Substitutions in a minibinder against a nucleotide modification associated domain-containing protein

The target is a bacterial nucleotide modification associated domain-containing protein.

Target sequence: MKNTANQFQTILANCRELFQNKLQDYGSAWRVMRLPSLTDQIYIKTNRIRTLQTQDEQKIAEGEEEEFIGIINYSLISLIQLELGVVNKPDLSVEQALAYYDKMAQEAFDLMKNKNHDYGEAWRDLRISSITDLILQKILRIKQIEDNQGKTLVSEGLDANYLDMVNYSIFALILIHENKTV

Starting binder sequence: SPYDLSPEEVDRIIESLAQGEGEDQLAYRLLKQLQRQRDAATDPETKEYYAKALGFFASDLYDLLKAREAAQ

Folding the sequences together gives this model.
Amino acid sequence: MKNTANQFQTILANCRELFQNKLQDYGSAWRVMRLPSLTDQIYIKTNRIRTLQTQDEQKIAEGEEEEFIGIINYSLISLIQLELGVVNKPDLSVEQALAYYDKMAQEAFDLMKNKNHDYGEAWRDLRISSITDLILQKILRIKQIEDNQGKTLVSEGLDANYLDMVNYSIFALILIHENKTV
Amino acid sequence: SPYDLSPEEVDRIIESLAQGEGEDQLAYRLLKQLQRQRDAATDPETKEYYAKALGFFASDLYDLLKAREAAQ
């Protein structure tokens, strides 16, 4: 497929710039946040997108873009929290937090490349509202895993669901940007 | 600037969310919990950690609430 890797990296660079700006202002403040709280923030953003999708089309594109960027960044933060655990006070420098962010973004990119190689780019034929509902399904799966893991120590599948939400959100942004330029 | 909210701007965001429904109530509960932890902390370093966490999450809502007000 033509420029998917370049489109993906361009969107990640924009998401990274926003994350870096917040790190400069607030530090790694999110390091104290538990995963269920971060999952709820992603859920809020996903539902805001669904509300926007019932409204005026001119306002839809700008509002959707901001919310998808947020889903990407909170999902990448959640992957960092899953790997490092939750702490009682911020423990990462700006440079360390960016290194973990870049590691998780690279894992999402590698997953995207492997899936596109194996299955093609069927997501290009989806409506943005359908991609949004796929993200909601991943959130509901994460919530189910979180509820079950409260009784046993099982981490299976959480990371895959966060990575899928990163990739679905980037796919939605690719389609939004292609519609604006066509 | 959404990246440099004052404590007063954060408090106004929390008050605006308190009047909302659905997703606003979830966001309100998160921000209110952080605000309570900030206010309960006696150690200046711990108080600053919660103030920064509160600013981090509230900054996502600043532009949305401004857009919401403009649309009315």

All structures and binding effects described here are computed predictions, not laboratory measurements.

1. What does F57V, in helix 3 of the starting binder, do? Result: It is expected to enhance affinity. The phenylalanine lies against target M33, L38, Q41 and Y74, whereas valine reaches only M33 and Q41, and binder L30 also loses touch with target M33. Fewer contacts do not explain a gain, though the ring may be too bulky for this site. This candidate becomes the working design.

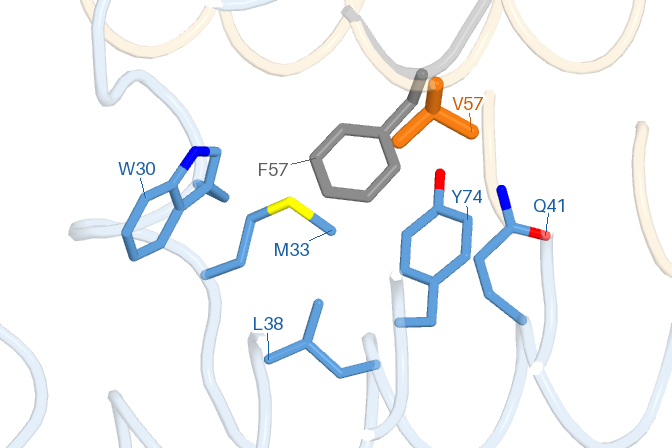
F57V beside target M33, L38, Q41 and Y74, with the old side chain in gray, the new one in orange and target residues in blue. These views use one predicted model apiece and draw its polar contacts as dashes; the text counts only contacts that most of the models share.

2. How does the working design respond to D4P/Y49Q, in the opening loop and helix 3? Result: The pair is expected to reduce affinity greatly. Binder D4 makes a backbone hydrogen bond to target D25, despite their like charges, and binder Y49 rests on target K89 and P90. The candidate cannot be placed reliably on the target, so its contacts are unknown and neither substitution can be singled out. Both are dropped.

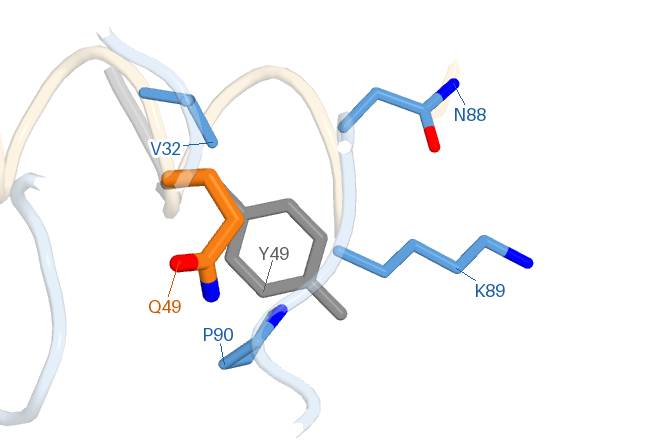
Y49Q with target V32, N88, K89 and P90.

3. What if position 57 takes tryptophan, as V57W? Result: A large reduction in affinity is expected. Valine fits against target M33 and Q41, but no dependable binding arrangement emerges with tryptophan. Since valine also outranks phenylalanine, a reasonable inference is that this site has little room for an aromatic ring. V57 stays.

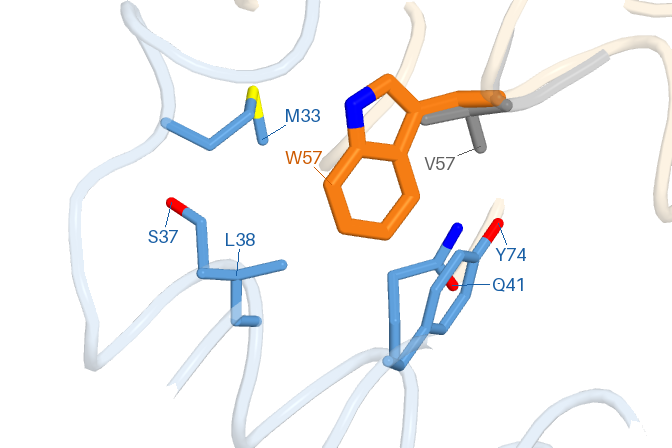
V57W among target M33, S37, L38, Q41 and Y74.

4. What follows from D4H/F56A, which alters both the loop and helix 3? Result: This candidate is expected to reduce affinity. Binder F56 nestles among target K22, Y26, W30, Y74 and I77, while binder D4 meets target D25. Alanine would plausibly leave that largely aromatic pocket empty, but the new complex is too uncertain to read, and D4H may contribute. The working design is unchanged.

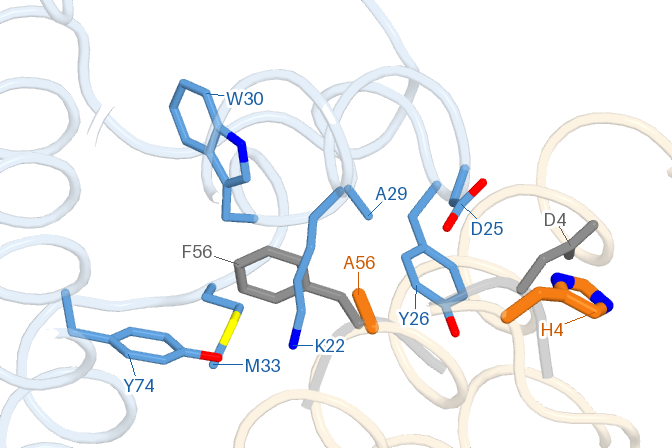
D4H/F56A with target K22, D25, Y26, W30 and Y74.

5. Does S59W, further along helix 3, help or hurt? Result: It is expected to reduce affinity. Serine hydrogen-bonds to target K22 and touches target Y26; tryptophan merely leans on K22. Binder F56 gains a backbone hydrogen bond to that lysine, while binder L64 leaves target E67 and binder R68 moves away from the like charge of target R48. The serine's hydrogen bond may be worth more than added bulk, and S59 is retained.

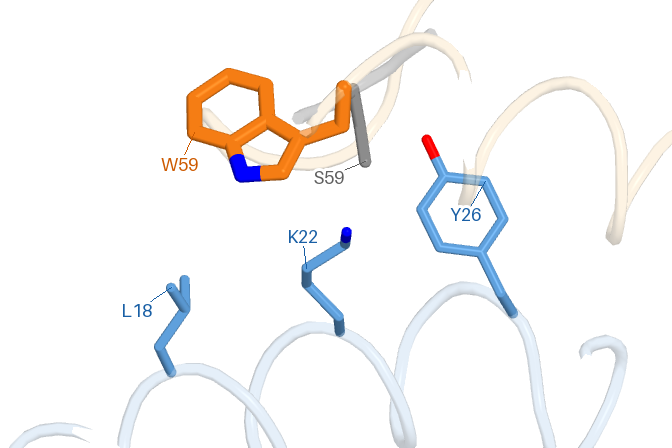
S59W next to target L18, K22 and Y26.

6. What happens when Y3W exchanges one aromatic residue for another in the loop? Result: Affinity is expected to stay about the same. Either ring lies against target L18 and K22, and the backbone hydrogen bond to target Y26 persists. Tryptophan gives up contact with target N21, and binder L64 with target E67, apparently at little cost. The working design keeps Y3.

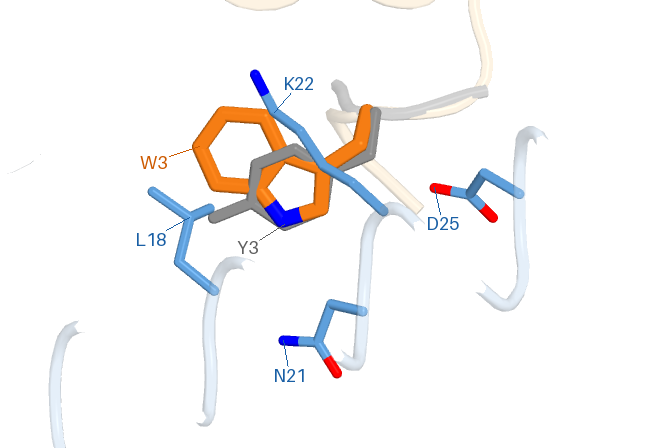
Y3W alongside target L18, N21, K22 and D25.

7. How does F56R fare in helix 3? Result: The substitution is expected to reduce affinity sharply. Phenylalanine is surrounded by target K22, Y26, W30, Y74 and I77, whereas the arginine candidate has no trustworthy bound structure. Burying a positive charge among mostly nonpolar side chains, close to a lysine, is probably costly. F56 remains.

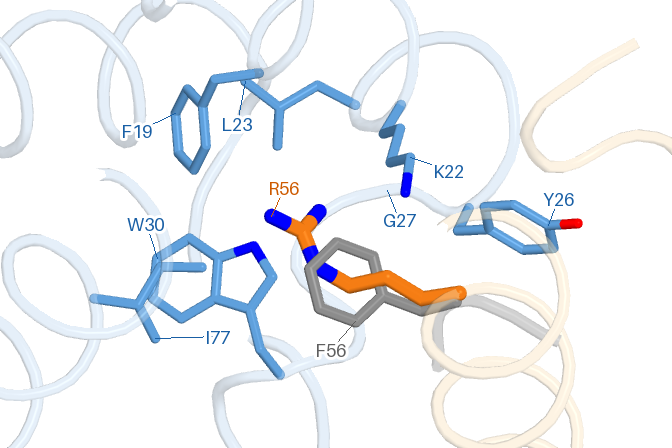
F56R, laid onto the earlier design's pose, with target F19, K22, Y26, W30 and I77.

8. What about L30S, in helix 2? Result: It is expected to enhance affinity greatly. Leucine presses against target S37 and Q41, both polar, while serine forms a hydrogen bond to Q41. Elsewhere, binder L34 meets target M33 and binder F56 gains a backbone hydrogen bond to target K22, although binder E23 and L64 lose target N47 and E67, respectively. A small hydroxyl-bearing side chain seems to suit this polar patch better than a hydrocarbon does. L30S joins F57V in the working design.

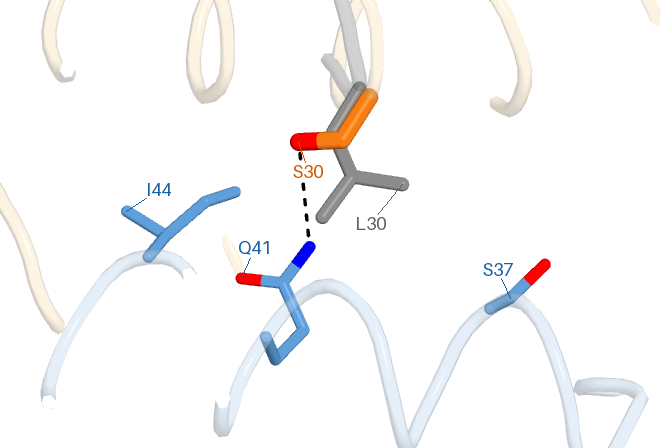
L30S facing target S37, Q41 and I44.

9. Where does Q33S/G55L, spanning helices 2 and 3, lead? Result: Much lower affinity is expected. Binder Q33 only grazes target R34 and S37, and serine there has no lasting contact. Binder G55 makes a backbone hydrogen bond to target Y26, which leucine replaces with side-chain contact. Binder L5 also loses its backbone bond to Y26, binder D4 its packing against target D25, and binder E23 its hydrogen bond to target T51. Leucine may wedge the surfaces apart, though the pairing leaves its role unproven. Neither substitution is kept.

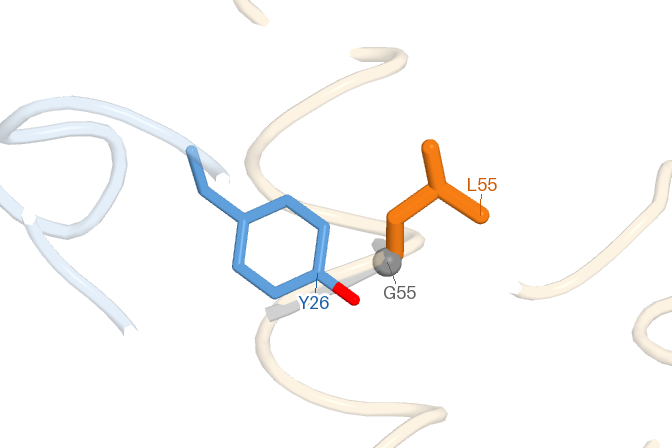
G55L beside target Y26.

10. What is the effect of D4G/Y49I, in the loop and helix 3? Result: Together they are expected to enhance affinity. Glycine removes a negative charge near target D25 and makes a backbone hydrogen bond to it. Isoleucine preserves the tyrosine's contacts with target K89 and P90 and adds target V32. Binder E45 gains a salt bridge to K89 and binder F56 reaches target F19, while binder L34 leaves target M33. Relief of repulsion, a better nonpolar fit or both could be responsible. The pair enters the working design.

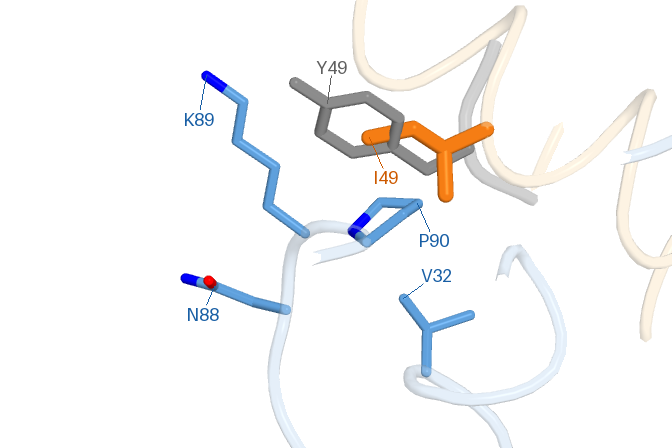
Y49I near target V32, N88, K89 and P90.

11. How do two valines in helix 3, S59V/L64V, compare with the working design? Result: They are expected to reduce affinity. Binder V59 touches target K22 and Y26 but cannot supply the serine's hydrogen bond to K22. Position 64 contacts target R48 with either side chain. The missing hydroxyl is a plausible cause, consistent with S59W, although L64V may share in the loss. The candidate is set aside.

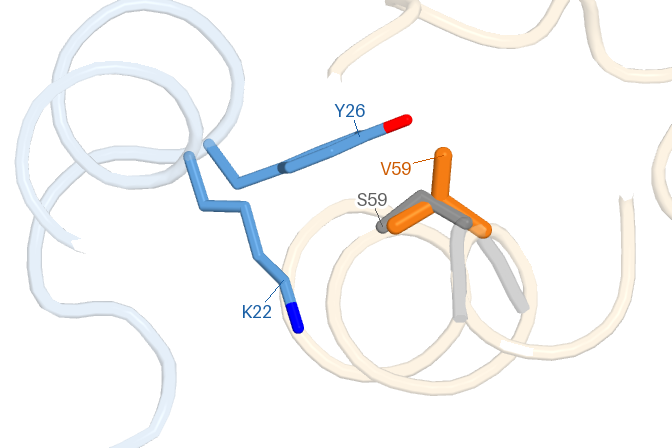
S59V with target K22 and Y26.

12. What comes of shrinking one helix 3 residue and enlarging another, as in V57A/S59F? Result: A steep fall in affinity is expected. Valine sits against target M33 and Q41, while alanine only brushes those residues and target Y74. At position 59, phenylalanine trades the hydrogen bond to target K22 for simple packing. Binder Y3 gains a hydrogen bond to target N21, but an underfilled site and a lost polar interaction may together outweigh it. V57 and S59 both stay.

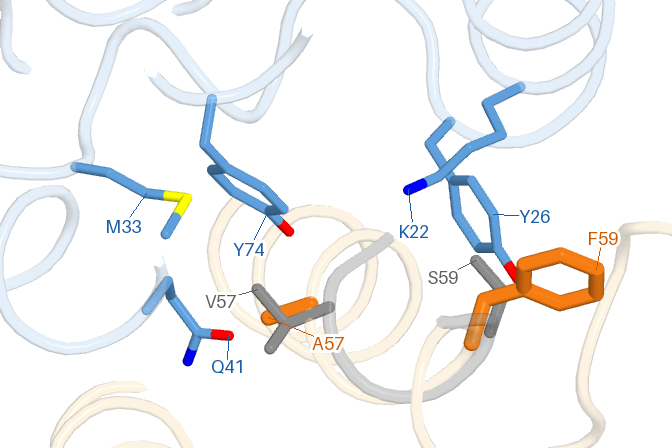
V57A/S59F among target K22, Y26, M33, Q41 and Y74.

13. What if the charges on helix 3 change through D60Q/D63K? Result: This is expected to reduce affinity substantially. Binder D60 forms salt bridges with target K22 and K45 and a hydrogen bond with target Y74; glutamine instead bonds to the backbone of target E66. At position 63, lysine turns a like-charge encounter with E66 into a salt bridge. Binder A53 and F56 also lose target A29 and F19, respectively. The D60 network probably matters more than the new bridge, though neither substitution is tested alone. Both aspartates are retained.

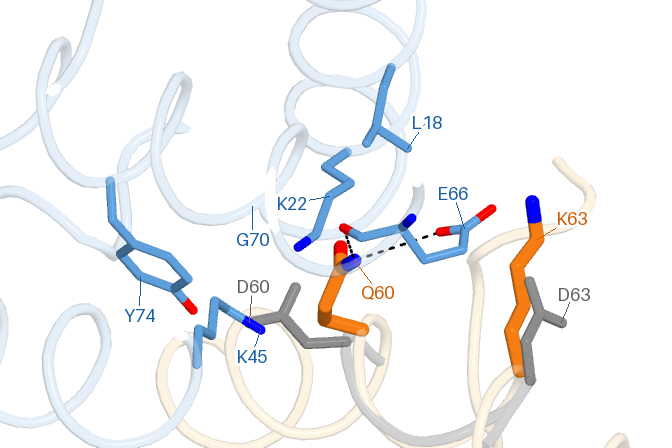
D60Q/D63K with target K22, K45, E66 and Y74.

14. What does the charge reversal E45R in helix 3 bring? Result: Reduced affinity is expected. Glutamate forms a salt bridge with K89 in a target loop, whereas arginine finds no stable partner, presumably because it carries the same charge as the lysine. Binder Y3 also slips from target N21, and binder F56 from target F19. The working design keeps E45.

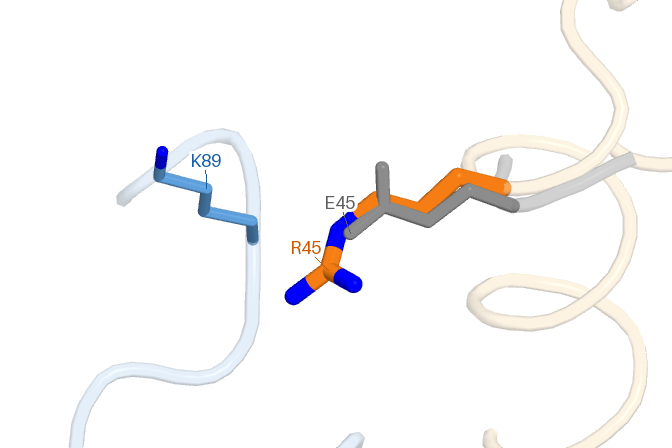
E45R near target K89.

15. How does a branched nonpolar side chain serve at position 56, in F56I? Result: It is expected to reduce affinity greatly. Phenylalanine contacts target F19, K22, Y26, W30, Y74 and I77, with a backbone hydrogen bond to K22. Isoleucine reaches only target Y26, A29 and W30. Binder A53 loses its contact with A29, and binder D60 its salt bridge to target K45. Hydrophobicity alone appears insufficient, and the pocket seems to need the ring's reach and flat shape. F56 stays.

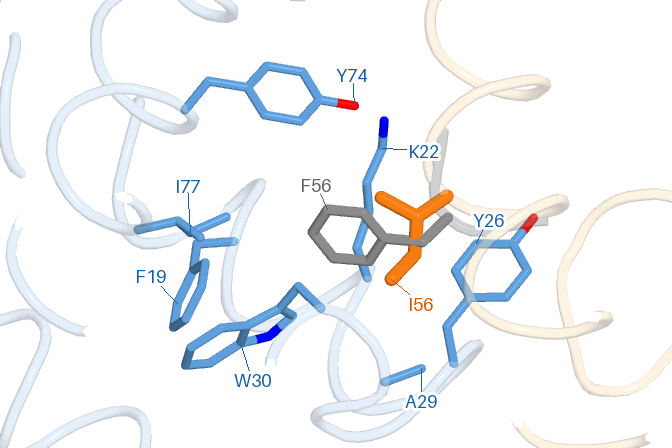
F56I amid target F19, K22, Y26, A29, W30, Y74 and I77.

16. What happens with K52H, also in helix 3? Result: Essentially no change in affinity is expected. Lysine and histidine both rest against target Y26, which suggests that this contact depends more on available surface than on a full positive charge. The working design retains K52.

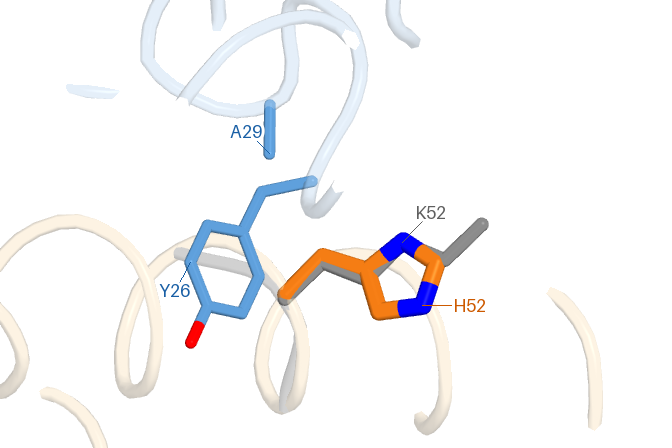
K52H beside target Y26 and A29.

The best design overall is candidate 10, which carries D4G/L30S/Y49I/F57V. These substitutions are expected to enhance affinity greatly over the starting binder, and the interface is predicted with confidence.

Final binder sequence: SPYGLSPEEVDRIIESLAQGEGEDQLAYRSLKQLQRQRDAATDPETKEIYAKALGFVASDLYDLLKAREAAQ

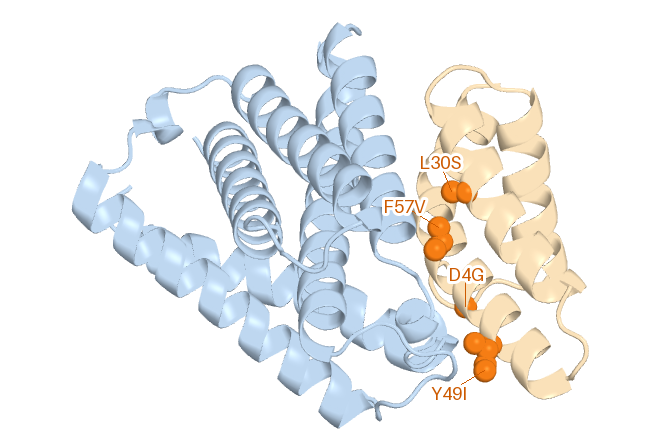
The whole final complex, with the target in pale blue, the binder in pale orange and the D4G/L30S/Y49I/F57V positions as orange spheres.

What, then, does this target want from a binder? The predictions favor an interface built around helix 3, with phenylalanine at binder position 56 filling the pocket lined by target F19, Y26, W30, Y74 and I77. Beside it, they favor the modest bulk of valine at 57, a hydrogen-bonding serine at 59 and, judging from a paired substitution, aspartate at 60 to meet target K22 and K45. Glutamate at binder position 45 complements target K89, and a small polar residue at 30 suits target Q41. Glycine at 4 and isoleucine at 49 are favored as a pair. The binder's opening loop holds target D25 and Y26 through backbone hydrogen bonds, and there is some freedom for tyrosine or tryptophan at binder position 3, as for lysine or histidine at 52.

The predictions disfavor arginine or isoleucine at binder position 56, aromatic rings at 57, nonpolar replacements for S59 and a positive charge at 45. With less certainty, because each comes with a second substitution, they also argue against proline at 4, glutamine at 49, a bulky replacement for G55 and alanine at 56 or 57.